The target is the molybdopterin synthase sulfur carrier subunit from an unclassified Chloroflexota bacterium.

Target sequence: MARLRIPTVLRPLAGGAAVVDVPAGSLGSLREAIRGGYPALAERVYGSDGRVREFVSVFVDGEDARDLGDDRPIGEGSEVVLLPAISGGA

Starting antibody Fv, numbered sequentially along each chain: VH: QVQLLESGGGLVQPGRSLRLSCAASGFNLSYHVVHWVRQPPGKGLEWVSGSKNLLRTTVYADSVKGRFTISRDSAKNSLHLQMNSLRVEDTALYYCAKIPRYLDPSYRQFIAIGIWGQGTMVTVSS VL: AIRMTQSPSSLSASVGDRVTITCRASQSISSFLNWYQQKPGKAPNLLIYAASRLQSGVPSRFSGSGSGTDFTLTISSLQPEDFATYYCQQGETLPLTFGGGTKVEIK

Here is the predicted structure of the unmutated complex.
Amino acid sequence: MARLRIPTVLRPLAGGAAVVDVPAGSLGSLREAIRGGYPALAERVYGSDGRVREFVSVFVDGEDARDLGDDRPIGEGSEVVLLPAISGGA
Amino acid sequence: QVQLLESGGGLVQPGRSLRLSCAASGFNLSYHVVHWVRQPPGKGLEWVSGSKNLLRTTVYADSVKGRFTISRDSAKNSLHLQMNSLRVEDTALYYCAKIPRYLDPSYRQFIAIGIWGQGTMVTVSS
Amino acid sequence: AIRMTQSPSSLSASVGDRVTITCRASQSISSFLNWYQQKPGKAPNLLIYAASRLQSGVPSRFSGSGSGTDFTLTISSLQPEDFATYYCQQGETLPLTFGGGTKVEIK
């Protein structure tokens, strides 16, 4: 299992969870897992084209998902971090 | 294939203006940050301008502040550098570069300079 | 702006040598230090980000260490293709700033 870390402002869209377990797989399969399990969160994070929305950041093991393709592996023990764009001031 | 192509360099006299272009292909400037970096002939790298993310105001190096301005043309998927009141010390190879973002284990963001163009040469001389 | 002091400015070494390049920041930058390699006539390439993480495709003979203000780049066994100029750069805050570079030459 990989971990999905959810920032405080988005936790209401995931039942209040700070961290949820997600299946290992790929960046594409992660998006579909979030769409299936947390549809309100998925709408906040992803556009209809599957791209990360401008006002959210997704980091896979410290790398920005915008720089990654859907076939990027999400391994066992990987960490996926969601951040709101307004926290990008550093 | 991700590429950046700089253009608009040339020989100009001190006090004149020049406008550089950075054409992006293989990615959309609406979702990615691009900065300008320059390298005087035979010298080191000097950062020129950019922003931390798409929502932040552009920052400029002190050496160019007030003279250089970045703008974006989303329709042409290009970034521009307007260079006014050029000085001999602005002579350099000018790169545009795609800026990946990273997250450290303490969840702090930082940036690097990832994919570079090949540069366009600006020579400021009498 | 955060000053980056890189040393040495140049060095000569033989193939197979262990090479160490240092970089010091004028204030703490945590681990937000990047390393670049530049060969003559080419644009720089990112080697290492976050002080110690290798960019994809970079050989394992390259390593980085440090945090705070003091950082090192090490090439464990120098190869012919490693003769280049190396730059450190802080990625913590704008303006981004580079070290002065280290030219690694064949002895």

All structures and binding changes here are computational predictions, with no measurements to confirm them.

The first variant makes the edit VH P100V in CDR-H3, where proline only grazes target Asp67. Computed binding stays about the same, so the starting design remains the parent sequence. Valine rests more fully against Asp67, but a nonpolar group probably has little to offer a carboxylate.

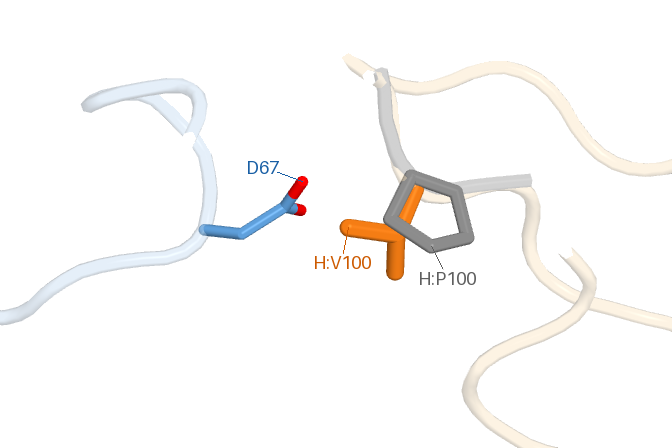
VH P100V beside target Asp67, with the old side chain gray, the new one orange and the target blue. Each close-up shows one of several predicted models, with close polar atoms joined by dashes; the text goes by what most predictions agree on, which may be fewer bonds.

The next variant combines VH K52R, L55F and Y102F with VL Y49P. Beforehand, VH Lys52 has no stable contact, VH Leu55 lies against target Glu54 and Phe55, and VH Tyr102 meets target Glu63, which framework VL Tyr49 also brushes. Computed binding drops sharply, and the edits are discarded.

VH Arg52 skims target Gly89 and Ala90, VH Phe55 shifts to target Ala85, and VH Phe102 only grazes target Phe59 and Gly62. VL Pro49 makes no lasting contact, and VH Tyr31 loses target Arg51. Disrupted packing is a plausible cause, though no single edit can be blamed.

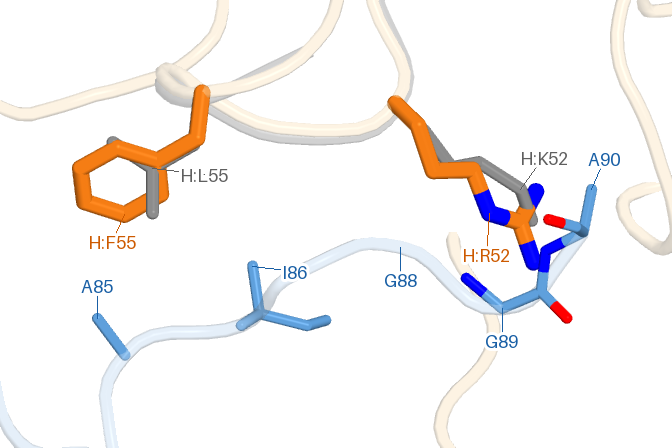
VH L55F and K52R near target Ala85, Ile86 and Gly88 to Ala90, with the old binder overlaid on the new pose.

VL E92L replaces a CDR-L3 glutamate that has no steady partner on the target. The edit is expected to make little difference and is not kept. Leucine finds no partner either, suggesting that this position contributes little.

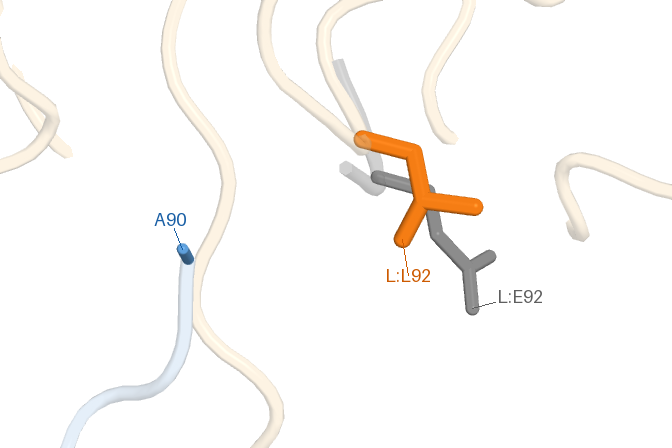
VL E92L, shown with target Ala90.

VH Y102S changes the CDR-H3 tyrosine that leans on target Glu63. This variant is expected to be a much weaker binder and is dropped. It cannot be placed reliably on the target, so its contacts are unknown. Serine keeps a hydroxyl but presumably lacks the ring's reach and packing surface.

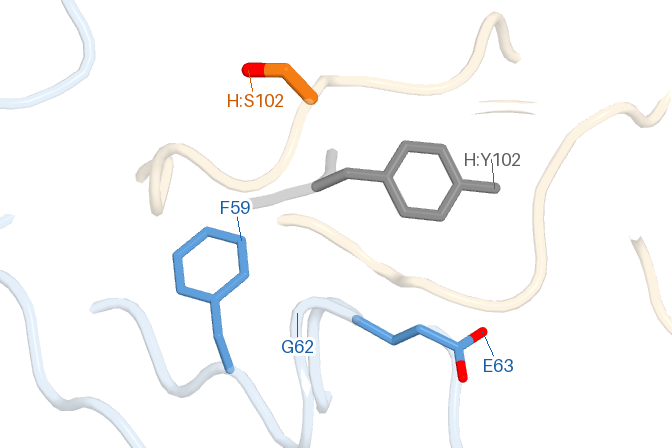
VH Y102S overlaid on the earlier pose, beside target Phe59, Gly62 and Glu63.

Further along CDR-H3, VH Q109L replaces a glutamine lying against target Phe59 and Leu83. Computed binding goes up, and this becomes the parent sequence. Leucine keeps the Phe59 contact and meets target Gly88 in place of Leu83. A hydrocarbon side chain likely suits the aromatic ring better than a polar amide, which is costly to pull out of water.

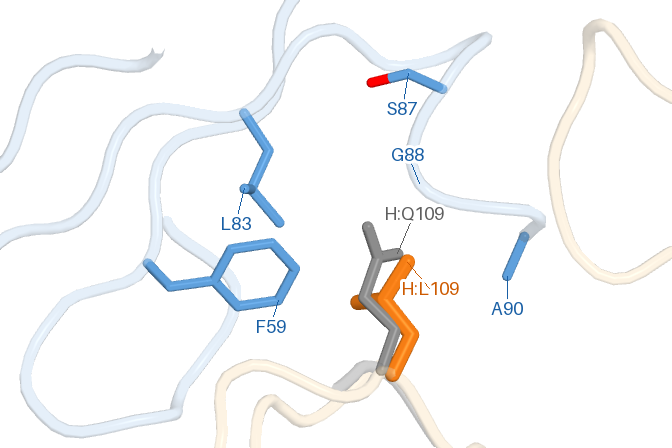
VH Q109L among target Phe59, Leu83, Ser87, Gly88 and Ala90.

VH Y107H alters a tyrosine that hydrogen bonds to target Arg5 and Glu79 and nestles against both, along with Val81. Predicted binding holds roughly level, and tyrosine stays. Histidine retains the Glu79 bond and the Val81 contact, which may be enough even without Arg5.

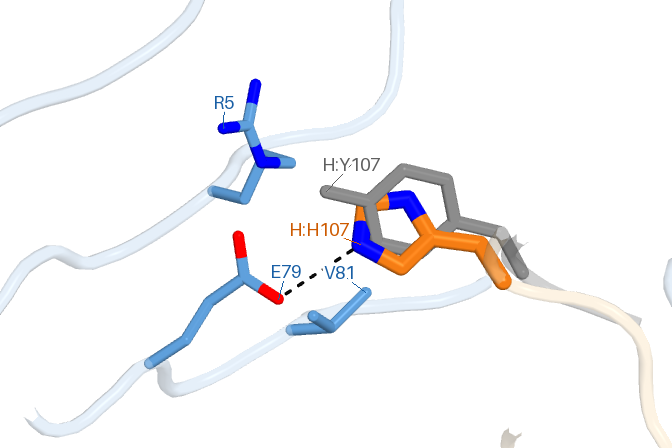
VH Y107H with target Arg5, Glu79 and Val81.

In CDR-H2, VH N53D puts a negative charge where asparagine lightly touches target Ala85. It is expected neither to help nor to hurt much, and is left behind. Aspartate has no steady contact, but there was apparently little to lose.

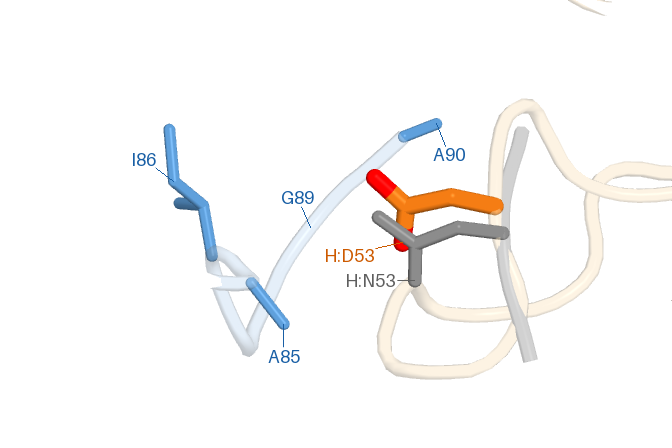
VH N53D near target Ala85, Ile86, Gly89 and Ala90.

VH R101T replaces an arginine that forms a salt bridge with target Asp64, hydrogen bonds to Ser57 and presses against Phe59 and Asp64, while lying near the like charge of target Arg66. Computed binding falls steeply, so arginine is retained. No dependable bound structure emerges. Threonine is neutral and short, so it cannot form the salt bridge and probably cannot reach Ser57.

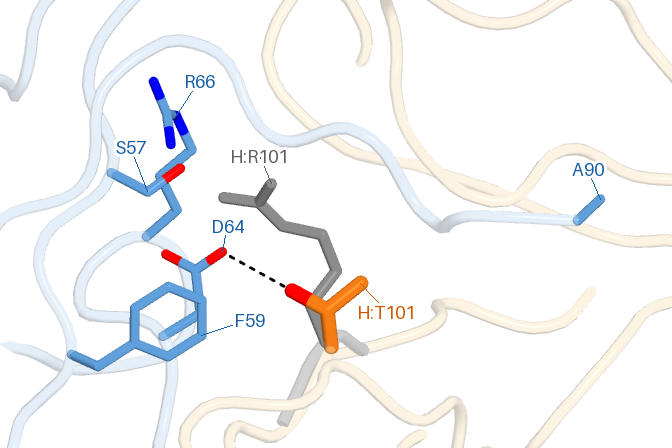
VH R101T with target Ser57, Phe59, Asp64, Arg66 and Ala90.

In CDR-H1, VH Y31N swaps out a ring resting on target Arg51 and Arg66. The variant is expected to bind about as well as the parent sequence, which stands. Asparagine only brushes the two arginines, suggesting that close packing here is dispensable.

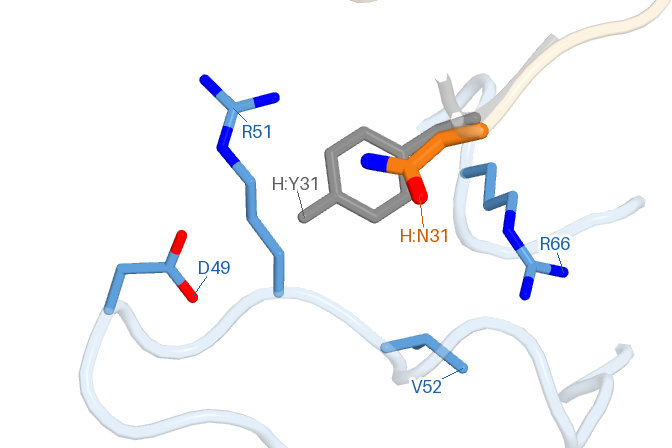
VH Y31N beside target Asp49, Arg51, Val52 and Arg66.

VH Y31W, P100S, L103R and L109W come together next. In the parent sequence, VH Tyr31 contacts target Arg51 and Arg66, VH Pro100 grazes target Asp67, and VH Leu109 meets target Phe59 and Gly88. VH Leu103 covers target Phe59, Val81 and Leu83, with a backbone hydrogen bond to Gly62.

The combination is expected to hurt badly and is rejected. Its position on the target is uncertain. Burying arginine's charge in a hydrophobic patch is one likely problem, though the bulky tryptophans could also contribute.

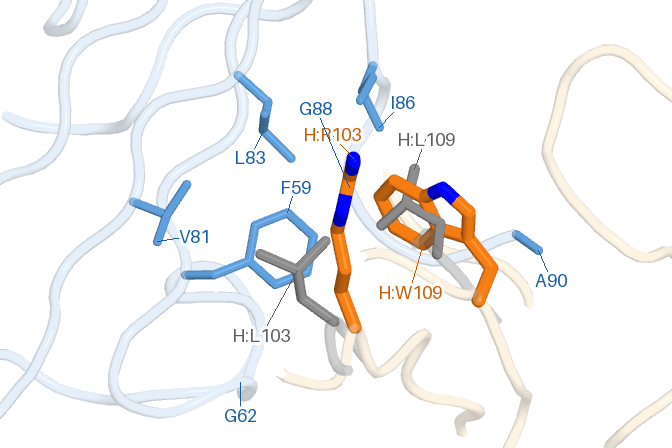
VH L103R and L109W with target Phe59, Gly62, Val81, Leu83, Ile86, Gly88 and Ala90.

Another variant joins VH N28S, L29F and V34T in CDR-H1 with VH L103I. The original residues at the first three positions have no steady target contacts, while VH Leu103 sits on the patch just described. The result is expected to be a stronger binder, and all four edits enter the parent sequence.

Isoleucine preserves leucine's contacts and adds packing against target Gly62. Elsewhere, VH His32 gains a hydrogen bond to the backbone of target Arg66, and the backbone of VH Arg101 gains one to target Asp67. The edited CDR-H1 residues still do not engage the target. Isoleucine may fit better, or the other edits may reshape their loop, but their effects cannot be separated.

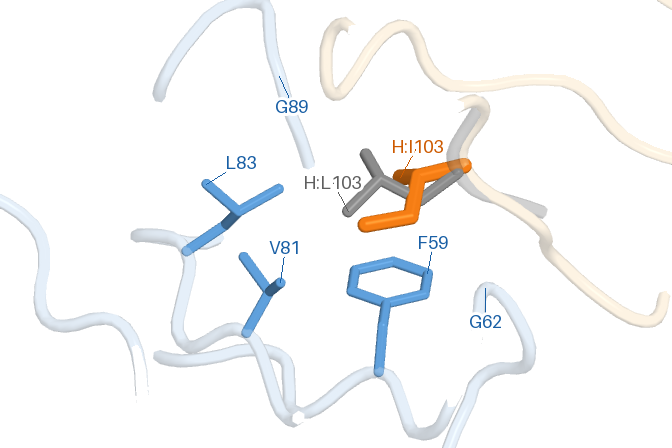
VH L103I among target Phe59, Gly62, Val81, Leu83 and Gly89.

VH R101L revisits the arginine whose side chain bonds to target Ser57 and Asp64, and whose backbone bonds to target Asp64 and Asp67. A far weaker binder is expected, and the edit is set aside. Again there is no trustworthy bound arrangement. Since neither leucine nor threonine substitutes, arginine's charge and long polar reach appear to matter.

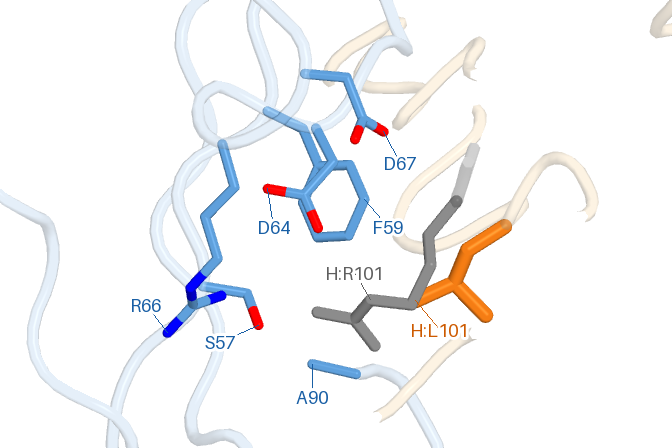
VH R101L overlaid on the earlier pose, with target Ser57, Phe59, Asp64, Arg66, Asp67 and Ala90.

VH Y102W changes the aromatic ring lying against target Glu63. Computed binding goes down a long way, so tyrosine remains. Tryptophan still rests on Glu63, and the contacts do not explain the loss. Taken with the serine variant, it hints that tyrosine's particular size and hydroxyl placement are preferred.

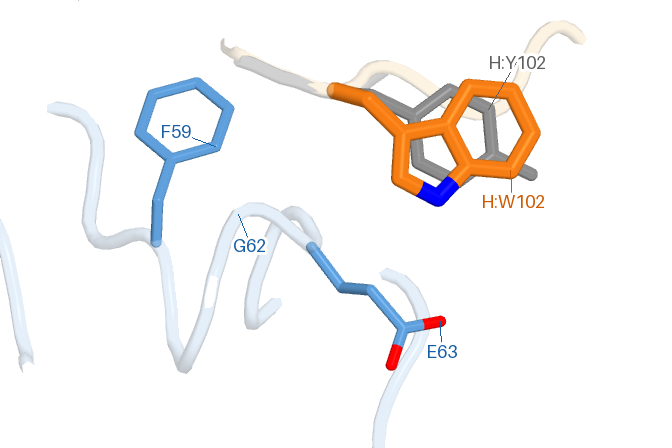
VH Y102W beside target Phe59, Gly62 and Glu63.

VH I103V trims a carbon from the isoleucine touching target Phe59, Gly62, Val81 and Leu83. This is expected to hurt greatly and is not adopted. Valine holds on to Phe59 and Gly62, including the backbone bond, but loses Val81 and Leu83. The bond from VH Arg101 to target Asp67 also disappears. Valine seems too short to span the hydrophobic patch.

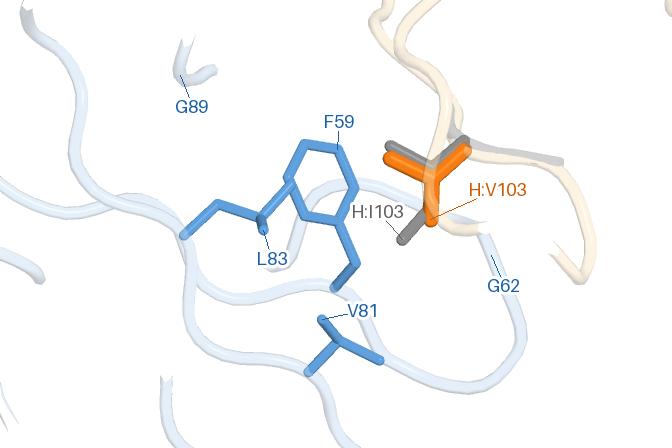
VH I103V with target Phe59, Gly62, Val81, Leu83 and Gly89.

VH P100S now appears alone, replacing the proline that brushes target Asp67. Computed binding rises, and serine joins the parent sequence. It too only brushes Asp67, and the recently gained hydrogen bonds from VH His32 and Arg101 vanish, so the contacts offer no explanation. Because valine made little difference earlier, serine's small size or polarity may matter more than simply removing proline. Its earlier appearance in a rejected combination shows how grouped edits can hide a useful one.

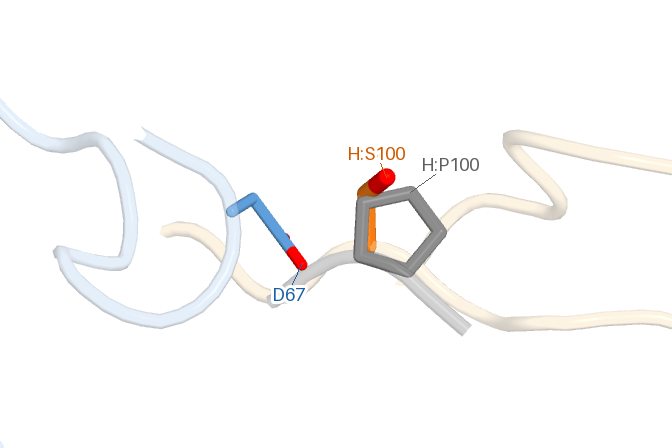
VH P100S next to target Asp67.

VH L55Y puts a ring where leucine lies against target Glu54 and Phe55. The variant is expected to be a weaker binder, and leucine is kept. Tyrosine maintains both contacts, reaches target Ala85 and hydrogen bonds to the Glu54 backbone. However, VH Tyr31 trades packing with target Arg66 for Glu54 and loses its bond to the backbone of target Val52, while VH Asn53 loses its bond to the backbone of target Ala90. The larger ring probably makes local gains at its neighbors' expense.

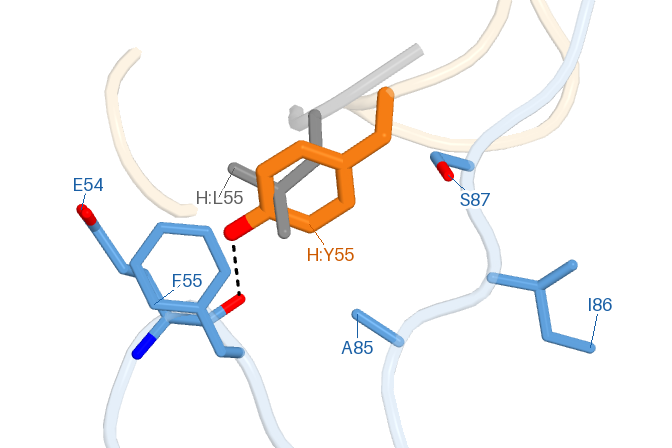
VH L55Y with target Glu54, Phe55, Ala85, Ile86 and Ser87.

The best design overall carries VH N28S, L29F, V34T, P100S, L103I and Q109L, with VL unchanged. It is expected to be a much stronger binder than the starting design, and its interface is modelled with confidence.

Final sequence: VH: QVQLLESGGGLVQPGRSLRLSCAASGFSFSYHVTHWVRQPPGKGLEWVSGSKNLLRTTVYADSVKGRFTISRDSAKNSLHLQMNSLRVEDTALYYCAKISRYIDPSYRLFIAIGIWGQGTMVTVSS VL: AIRMTQSPSSLSASVGDRVTITCRASQSISSFLNWYQQKPGKAPNLLIYAASRLQSGVPSRFSGSGSGTDFTLTISSLQPEDFATYYCQQGETLPLTFGGGTKVEIK

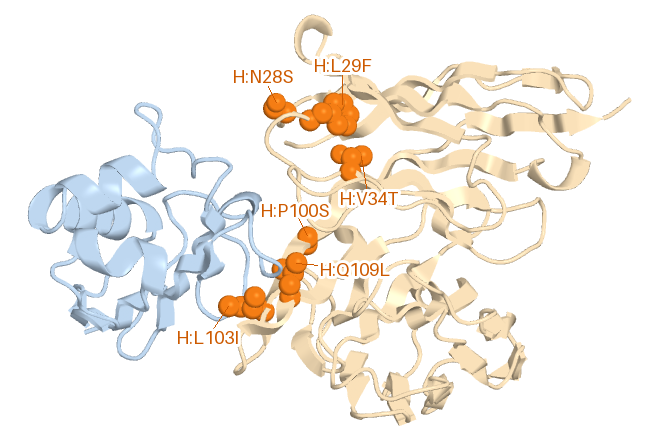
The final complex, with the target pale blue, the binder pale orange and side chains that differ from the start as orange spheres.

For this target, the predictions favor a CDR-H3 that pairs a charged anchor with closely fitted hydrophobic side chains. The anchor is VH Arg101, reaching target Asp64 and Ser57, with VH Tyr102 beside it on target Glu63. VH position 103 needs a nonpolar side chain long enough to cover target Phe59, Val81 and Leu83, as isoleucine and leucine do. Leucine is favored at VH 109, also against Phe59, and serine at VH 100.

Around this core, VH 107 accepts tyrosine or histidine as a partner for target Glu79, while VH 31, VH 53 and VL 92 tolerate the single edits tried. VH Lys98 keeps a salt bridge with target Asp67, though no variant tests its value. The predictions argue against replacing VH Arg101 or Tyr102, shortening VH 103 or putting an aromatic ring at VH 55, and more tentatively against placing a charge on the target's hydrophobic patch.